# Design review of a nanobody against UPF0235 protein GCM10011342_28160

The target is UPF0235 protein GCM10011342_28160 from Aquisalinus.

Target sequence: MPIETIIAVRVQPNASRDAVEGFGPDAAGAPVLRLRITAVPDKGKANKAVVKLLAAATGLPKSAISIIAGDKSRSKTVRFEASPDTVRTALENASKEQGS

Starting nanobody (VHH), numbered sequentially along the chain: QVQLVETGGGLVQAGGSLRLSCAASGRTISIFLMAWFRQAPGTEREFVALISDEGKTAYADSVKGRFVISRDNDKNMAYLQMNSLKSEDTAIYYCGAIENPARGFGSVRELIQYWGQGTQVTVSS

Backbone model:
Amino acid sequence: MPIETIIAVRVQPNASRDAVEGFGPDAAGAPVLRLRITAVPDKGKANKAVVKLLAAATGLPKSAISIIAGDKSRSKTVRFEASPDTVRTALENASKEQGS
Amino acid sequence: QVQLVETGGGLVQAGGSLRLSCAASGRTISIFLMAWFRQAPGTEREFVALISDEGKTAYADSVKGRFVISRDNDKNMAYLQMNSLKSEDTAIYYCGAIENPARGFGSVRELIQYWGQGTQVTVSS
């Protein structure tokens, strides 16, 4: 079974708290997962914080999560070694616990 | 509006090597995620490898350490170097592309917007 999932992520660095805020549309109407991270926008620190936050939110190991595009951008493409349904359910649950 | 054409397939002995090429036309692939999939008879297309527009790669466990995906944006090409081939690598290999991979949510297979016609790889013992 293929278990490669990708999602679009938008990151707000220098936030007061790490949080998965949930999915919302981008300018073209496509779903984007919004994240807040406390890490500064520094080489690699923000990306490590994103992977750590998503691992905690999904229960997946960090090795199953990688940023495949947007290393230096707030708009990132993240790969998960898990089914789309597993990833969606976990992230939606995490956003309910952390967002409004 | 993007056409993908795979070449380089053929018959090869087990343990051998083969390089597949994916030529893109219509648009530059510089902003595309490129991927290889394969399909054996009676199965669904199976993920093999991807390479992002920024050069990050991922591989199916079954091919890790043996296959290498690469791209050459100046030539509008993607490649799959296949080493240490096994009989279970026999399949039709497809090149696929996702424009602006930061859009959407889903499996890589579901998000592919453009597929090539495929090229046959047959590994004999």

All structures and outcomes here are computed predictions, not measurements, and real binding may differ.

Step 1. The double substitution p.Gly106Ser + p.Ser107Asp in CDR3 scores far below the starting design, which remains the reference. Gly106 forms a main-chain hydrogen bond with target Ile6, while binder Ser107 grazes target Glu4, Thr5 and Pro84. The variant has no reliable placement on the target. Serine may crowd the backbone pairing, or aspartate may be repelled by target Glu4, but the effects cannot be separated.

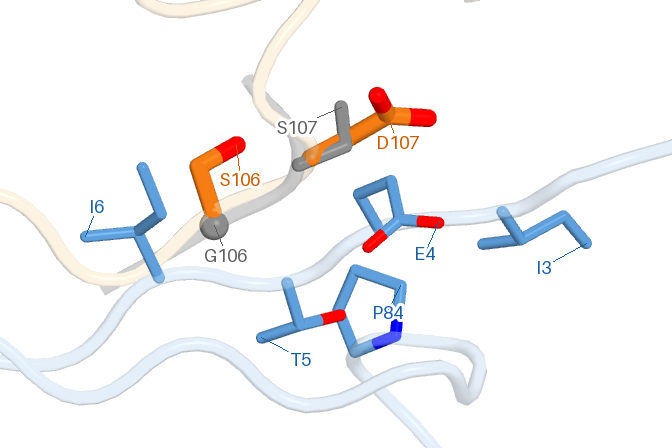
The site of p.Gly106Ser + p.Ser107Asp, with old side chains in gray, new ones in orange and target residues, including Glu4, Ile6 and Pro84, in blue. The close-ups each come from a single predicted structure, whose polar contacts are dashed; some don't hold up in repeat predictions, and the text doesn't count them.

Step 2. For p.Glu54Ser in CDR2, the predicted effect is negative, and the reference stands. Glu54 rests against target Ala69 and hydrogen-bonds to the backbone of target Gly70, although it lies near the like charge of target Asp71. Serine removes that charge, yet the predicted complex becomes uncertain. The reach of glutamate is probably worth more than the repulsion costs.

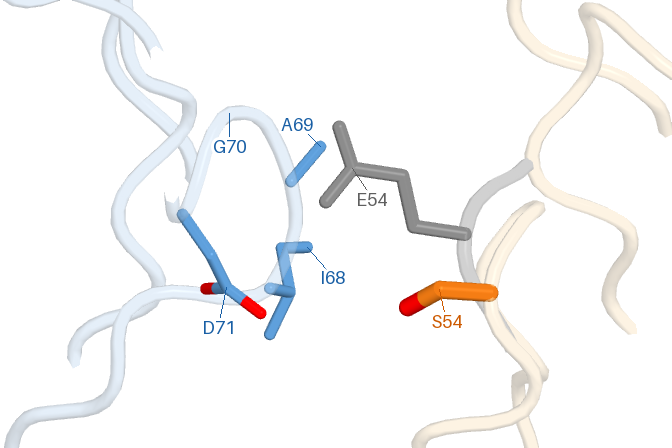
The p.Glu54Ser substitution beside target Ala69, Gly70 and Asp71.

Step 3. In CDR3, p.Asn100Leu gives a predicted gain and becomes the reference. Asparagine has no consistent partner on the target, whereas leucine lies against target Ala69. Elsewhere, binder Lys56 gains a hydrogen bond to the backbone of target Ile67, and binder Ala102 settles against target Thr77. A nonpolar side chain of similar size plausibly suits the methyl groups on this patch better than an amide does.

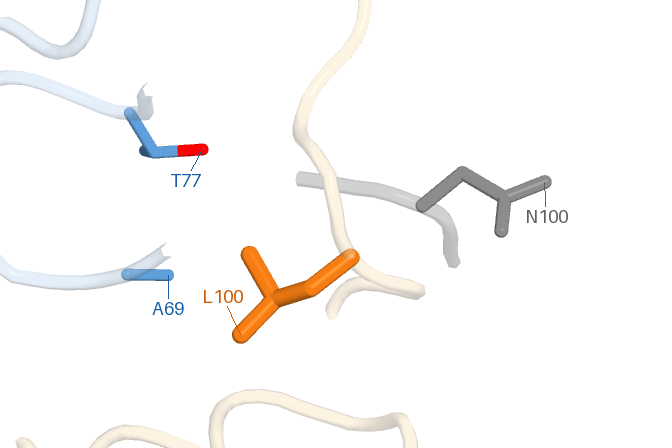
Target Ala69 and Thr77 around p.Asn100Leu.

Step 4. Combining CDR2 and CDR3 substitutions, p.Ser52Phe + p.Gly104Glu brings a large predicted loss and is dropped. Ser52 sits against target Ile68 and hydrogen-bonds to its backbone, and binder Gly104 pairs with the main chain of target Ala8. No dependable arrangement emerges for the variant. Phenylalanine lacks the serine hydroxyl and needs much more room, while glutamate adds charge and restricts a flexible backbone. Either could be responsible.

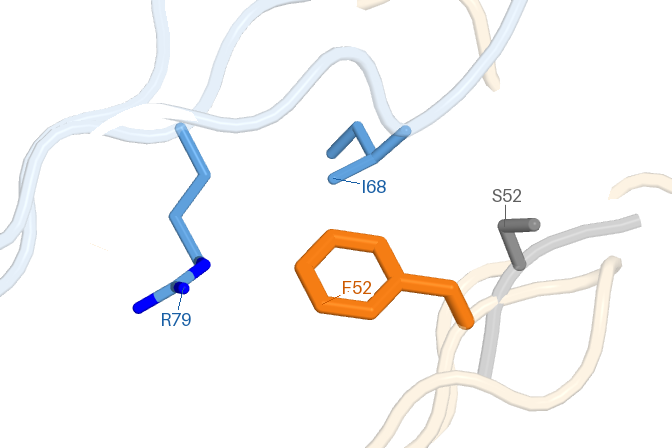
The p.Ser52Phe substitution with target Ile68 and Arg79.

Step 5. The CDR2 pair p.Leu50Val + p.Lys56Arg scores far below the reference and is not kept. Leu50 only brushes target Arg79, and the shorter valine has no lasting contact. Arginine preserves what Lys56 does on the target: a hydrogen bond to the Ile67 backbone, packing against Ile68 and a salt bridge with Asp71. It even adds packing against Ile67. These modest differences do not explain so large a loss.

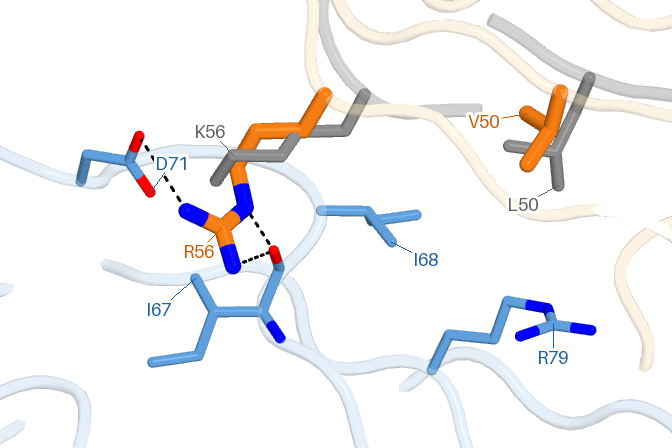
Target Ile67, Ile68, Asp71 and Arg79 near p.Leu50Val + p.Lys56Arg.

Step 6. A predicted loss follows p.Gly104Pro in CDR3, so glycine stays. Proline keeps the main-chain hydrogen bond with target Ala8 and adds contact with target Pro31. However, binder Leu100 leaves target Ala69, binder Ala102 loses its backbone hydrogen bond to target Thr77, and binder Glu54 loses one to the backbone of target Asp71. Binder Asp61 also approaches the like charge of target Glu81. The rigid ring may shift the loop at the expense of the wider interface.

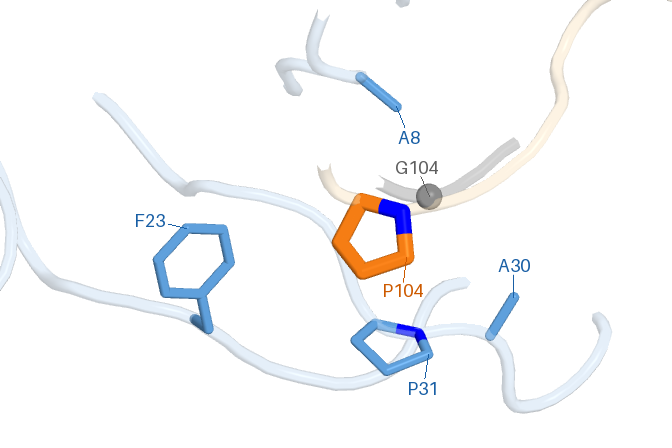
The p.Gly104Pro substitution among target Ala8, Phe23, Ala30 and Pro31.

Step 7. With p.Gly104His + p.Gly106Asp in CDR3, the design scores above the reference and replaces it. The glycines' main-chain hydrogen bonds to target Ala8 and Ile6 disappear. His104 only skims target Pro31, and Asp106 skims target Thr5, Ile6 and Pro84. Binder Ser107 now rests on target Pro84, but binder Glu54 and Lys56 lose hydrogen bonds to the target backbone at Asp71 and Ile67, respectively. Binder Leu100 also loosens from target Ala69, and binder Asp61 nears target Glu81. The contacts do not account for the gain, and this step cannot assign it to either substitution.

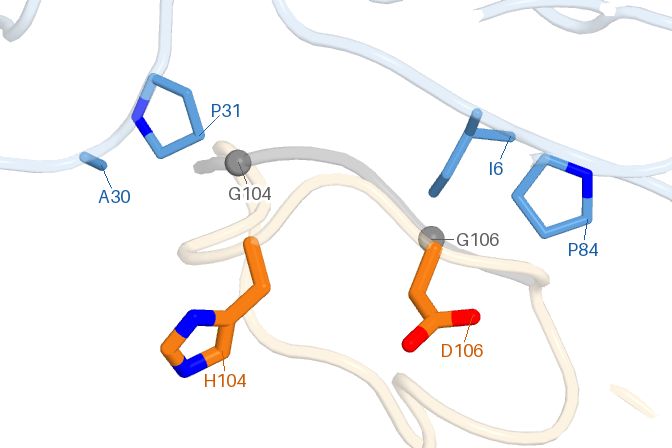
The p.Gly104His + p.Gly106Asp pair with target Ile6, Ala30, Pro31 and Pro84.

Step 8. The predicted effect of p.Leu100Trp in CDR3 is strongly negative, and leucine is retained. In the reference, Leu100 makes only light contact with target Ile6, Ala69 and Thr77. With tryptophan, the nanobody cannot be placed with confidence. Light contact need not mean spare room, and the indole ring is probably too large for this space.

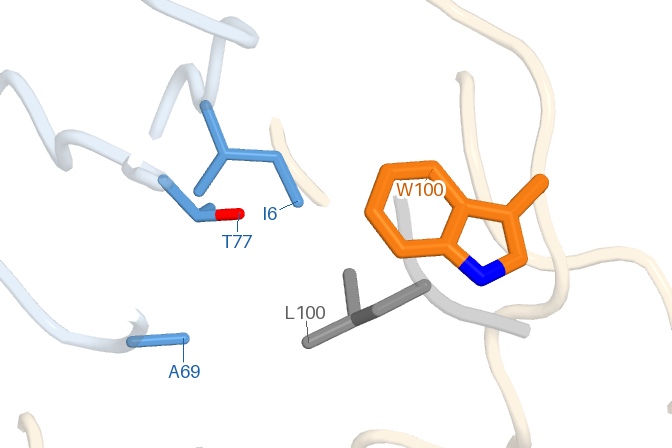
The p.Leu100Trp variant laid onto the earlier design's pose, near target Ile6, Ala69 and Thr77.

Step 9. Together, p.Glu54Asp + p.Asp106Gly, in CDR2 and CDR3, produce a large predicted loss, leaving the reference unchanged. The shorter Asp54 gives up contact with target Ala69 and the hydrogen bond to target Gly70, yet stays near the negative charge of target Asp71. Gly106 recovers its main-chain bond with target Ile6, while binder Val108 loses its packing there. Harm from shortening residue 54 would agree with step 2, though removing Asp106 may also contribute.

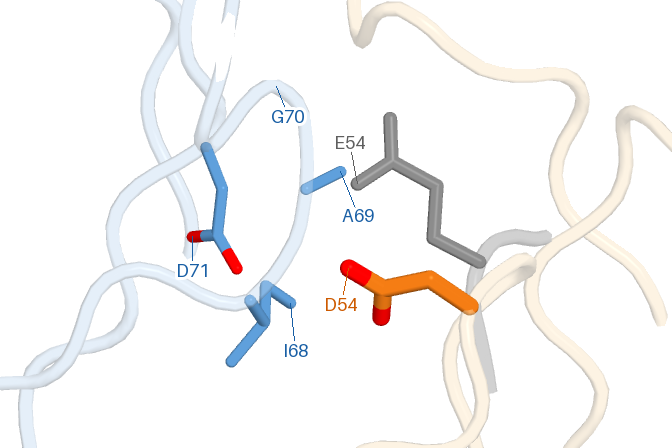
The p.Glu54Asp substitution next to target Ala69, Gly70 and Asp71.

Step 10. The variant p.Ser52Thr + p.Leu100Pro, again spanning CDR2 and CDR3, scores far below the reference and is set aside. Ser52 hydrogen-bonds to the backbone of target Ile68, and Leu100 lies loosely by target Ile6, Ala69 and Thr77. The new complex is too uncertain for its contacts to be read. Threonine keeps a hydroxyl but adds a branch that may not fit, and proline may distort CDR3. Neither is tested alone.

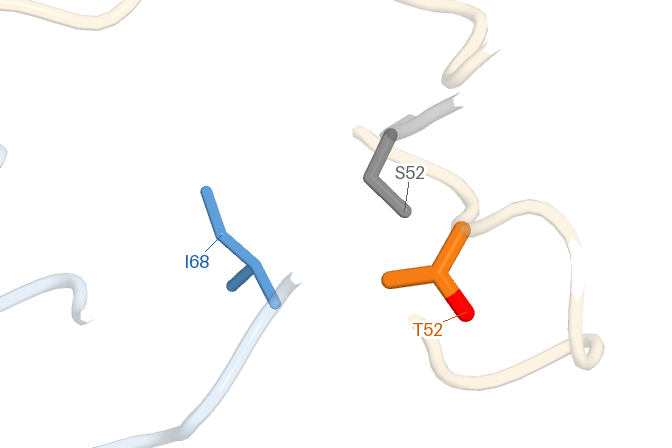
Target Ile68 beside p.Ser52Thr.

Step 11. For p.Asp106Met + p.Ser107Gly in CDR3, the predicted effect is strongly negative, and neither is carried forward. Methionine makes the same glancing contacts as aspartate with target Thr5, Ile6 and Pro84, so its nonpolar length finds no new packing. Gly107 lacks the close contact that serine makes with target Pro84, and binder Val108 slips from target Ile6. A more flexible loop may support its neighbours less well, although the change at 106 could matter too.

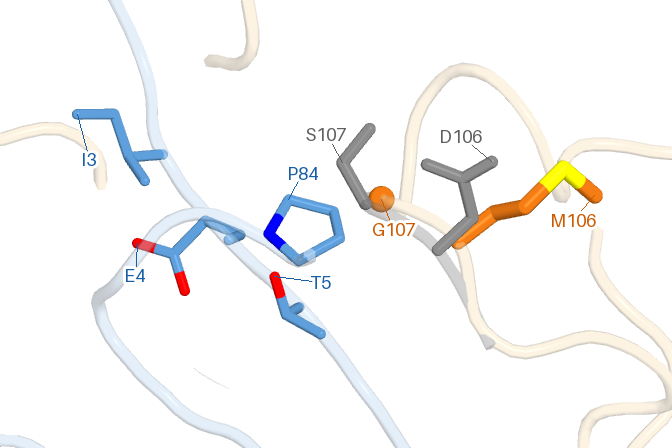
The p.Asp106Met + p.Ser107Gly pair near target Ile3, Glu4, Thr5 and Pro84.

Step 12. A large predicted loss comes with p.Ser52Val + p.Asp53Tyr in CDR2, and the reference holds. Valine removes the hydroxyl with which Ser52 can bond to the backbone of target Ile68, and tyrosine puts a large ring where Asp53 just reaches target Ala69. No trustworthy placement is found. Every variant replacing Ser52 behaves this way, which suggests a need for a small polar residue, but each also carries a second substitution.

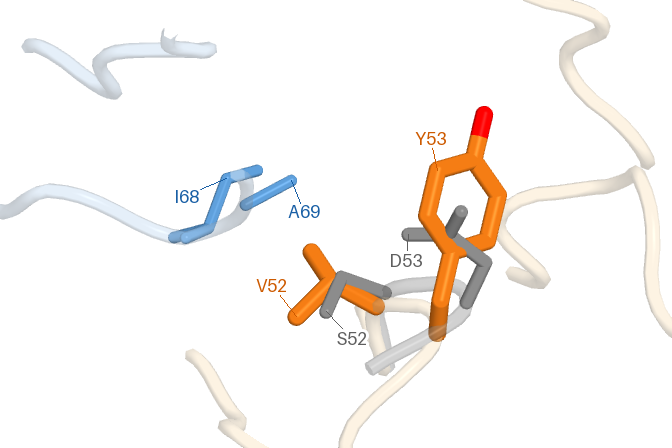
The p.Ser52Val + p.Asp53Tyr variant overlaid on the earlier design's pose, with target Ile68 and Ala69.

Step 13. On its own, p.Lys56Arg in CDR2 scores about level with the reference, which keeps lysine. Both side chains lie along target Ile68 and form a salt bridge with target Asp71, so either long, positive residue seems to serve. This points to p.Leu50Val, or the combination, as the source of the loss in step 5, although the reference has changed since then.

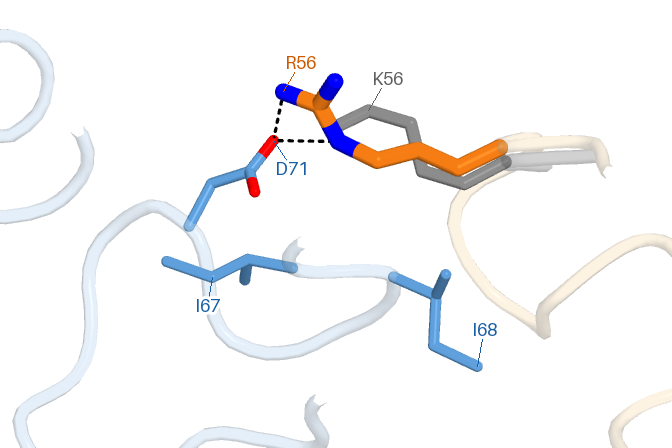
The p.Lys56Arg substitution with target Ile67, Ile68 and Asp71.

Step 14. Also in CDR2, p.Ala58Trp gives a large predicted loss and is discarded. The methyl group of Ala58 fits against target Arg79, whereas the tryptophan variant has no well-defined position on the target. Aromatic rings can stack favorably on arginine, but here the surfaces probably sit too close to admit one so large.

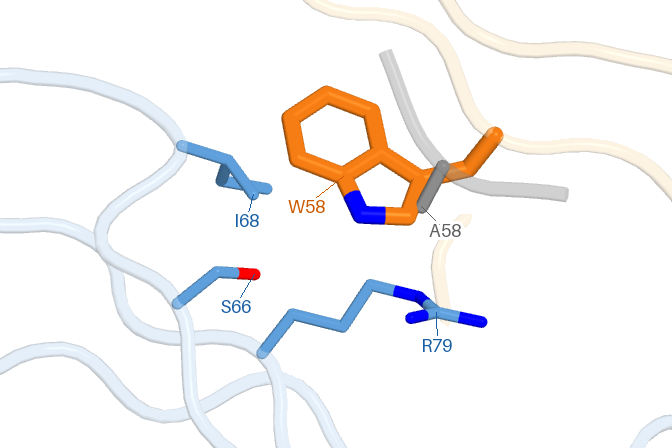
Target Ser66, Ile68 and Arg79 around p.Ala58Trp.

Step 15. The predicted effect of p.Val108Leu in CDR3 is positive, making this variant the reference. Like valine, leucine forms a main-chain hydrogen bond with target Glu4 and lies against target Glu4 and Ile6. Binder Leu100 also gains closer contact with target Thr77. Since the partners of residue 108 are unchanged, the gain may come from a slightly longer nonpolar side chain filling the same site better.

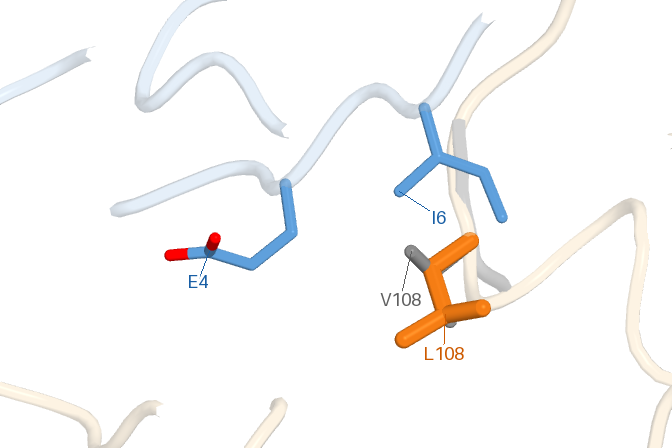
The p.Val108Leu substitution beside target Glu4 and Ile6.

Step 16. Introducing p.Ala102Pro into CDR3 yields a predicted gain, and the reference takes it on. By this stage Ala102 has only a marginal contact with target Ala30. Proline instead nestles against target Ile6 and Ile7. Its ring offers nonpolar surface to this hydrophobic strand and may also steady the loop. The contrast with step 6 suggests that the value of proline depends on exactly where it constrains the backbone.

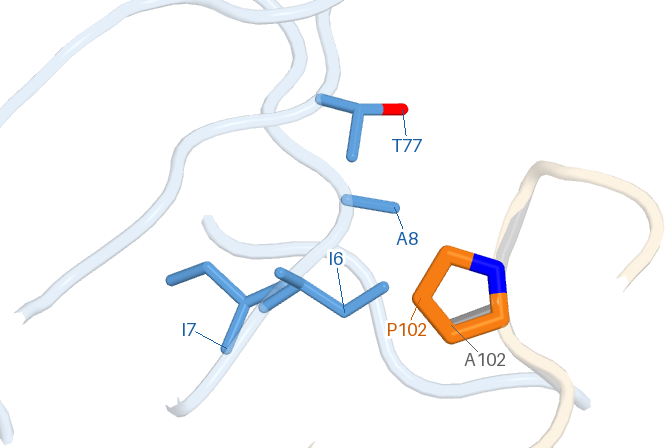
Target Ile6, Ile7, Ala8 and Thr77 near p.Ala102Pro.

Step 17. The CDR3 reversion p.His104Gly is predicted to be roughly neutral, and histidine stays. His104 has only slight contact with target Pro31, and glycine is similarly peripheral to target Ile6 and Pro31, while binder Phe105 picks up contact with target Thr5. The histidine side chain thus appears dispensable in this setting. That hints that Asp106 matters more to the gain in step 7, without establishing it.

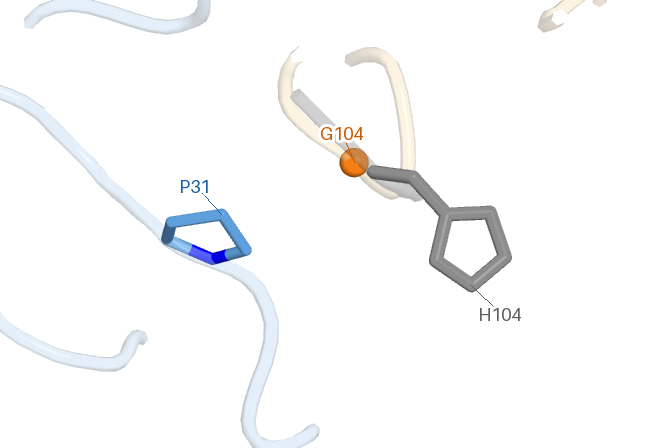
The p.His104Gly substitution next to target Pro31.

The best design overall is the reference from step 16, carrying p.Asn100Leu + p.Ala102Pro + p.Gly104His + p.Gly106Asp + p.Val108Leu, all in CDR3. It scores far above the starting design, and its interface is predicted with confidence.

Final sequence: QVQLVETGGGLVQAGGSLRLSCAASGRTISIFLMAWFRQAPGTEREFVALISDEGKTAYADSVKGRFVISRDNDKNMAYLQMNSLKSEDTAIYYCGAIELPPRHFDSLRELIQYWGQGTQVTVSS

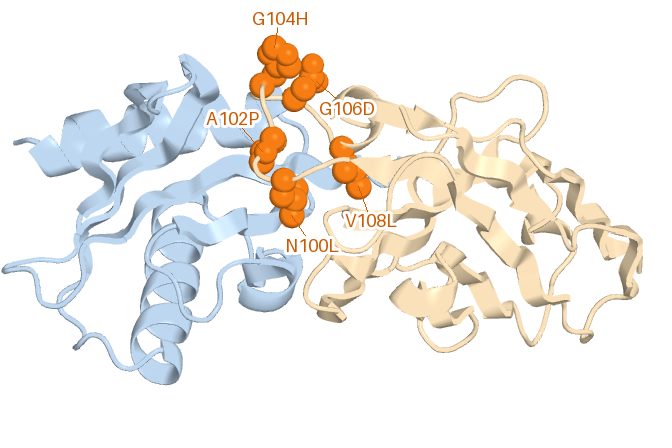
The whole final complex, with the target in pale blue, the binder in pale orange and side chains that differ from the start as orange spheres.

Against this target, the predictions favor a CDR3 that covers the strand from target Glu4 to Ile7 with nonpolar side chains. Binder Pro102, Leu108 and Leu111 gather around target Ile6, with Leu108 also bonded to the main chain of target Glu4 and binder Leu100 against target Thr77. Binder Phe105, never varied, places its ring among target Ile7, Phe23, Pro84, Val87 and Arg88. Binder Asp106 and Ser107 are worth keeping, though the evidence comes from paired substitutions, and position 104 accepts histidine or glycine.

In CDR2, the predictions favor the starting chemistry: a small hydroxyl at 52 for the backbone of target Ile68, the reach of glutamate at 54 for target Ala69 and Gly70, lysine or arginine at 56 for target Asp71, and a small residue at 58 against target Arg79. In the binder framework, Phe47 and Ala60 meet target Glu4 and Pro2, respectively, and Asp61 remains near the like charge of target Glu81. These framework positions are untested.

The substitutions most clearly disfavored in the binder are tryptophan at 58 or 100 and, less severely, serine at 54 and proline at 104. Replacing Leu50, Ser52 or Asp53, or placing proline at 100 or glutamate at 104, also calls for caution, although those large predicted losses arise only in combination.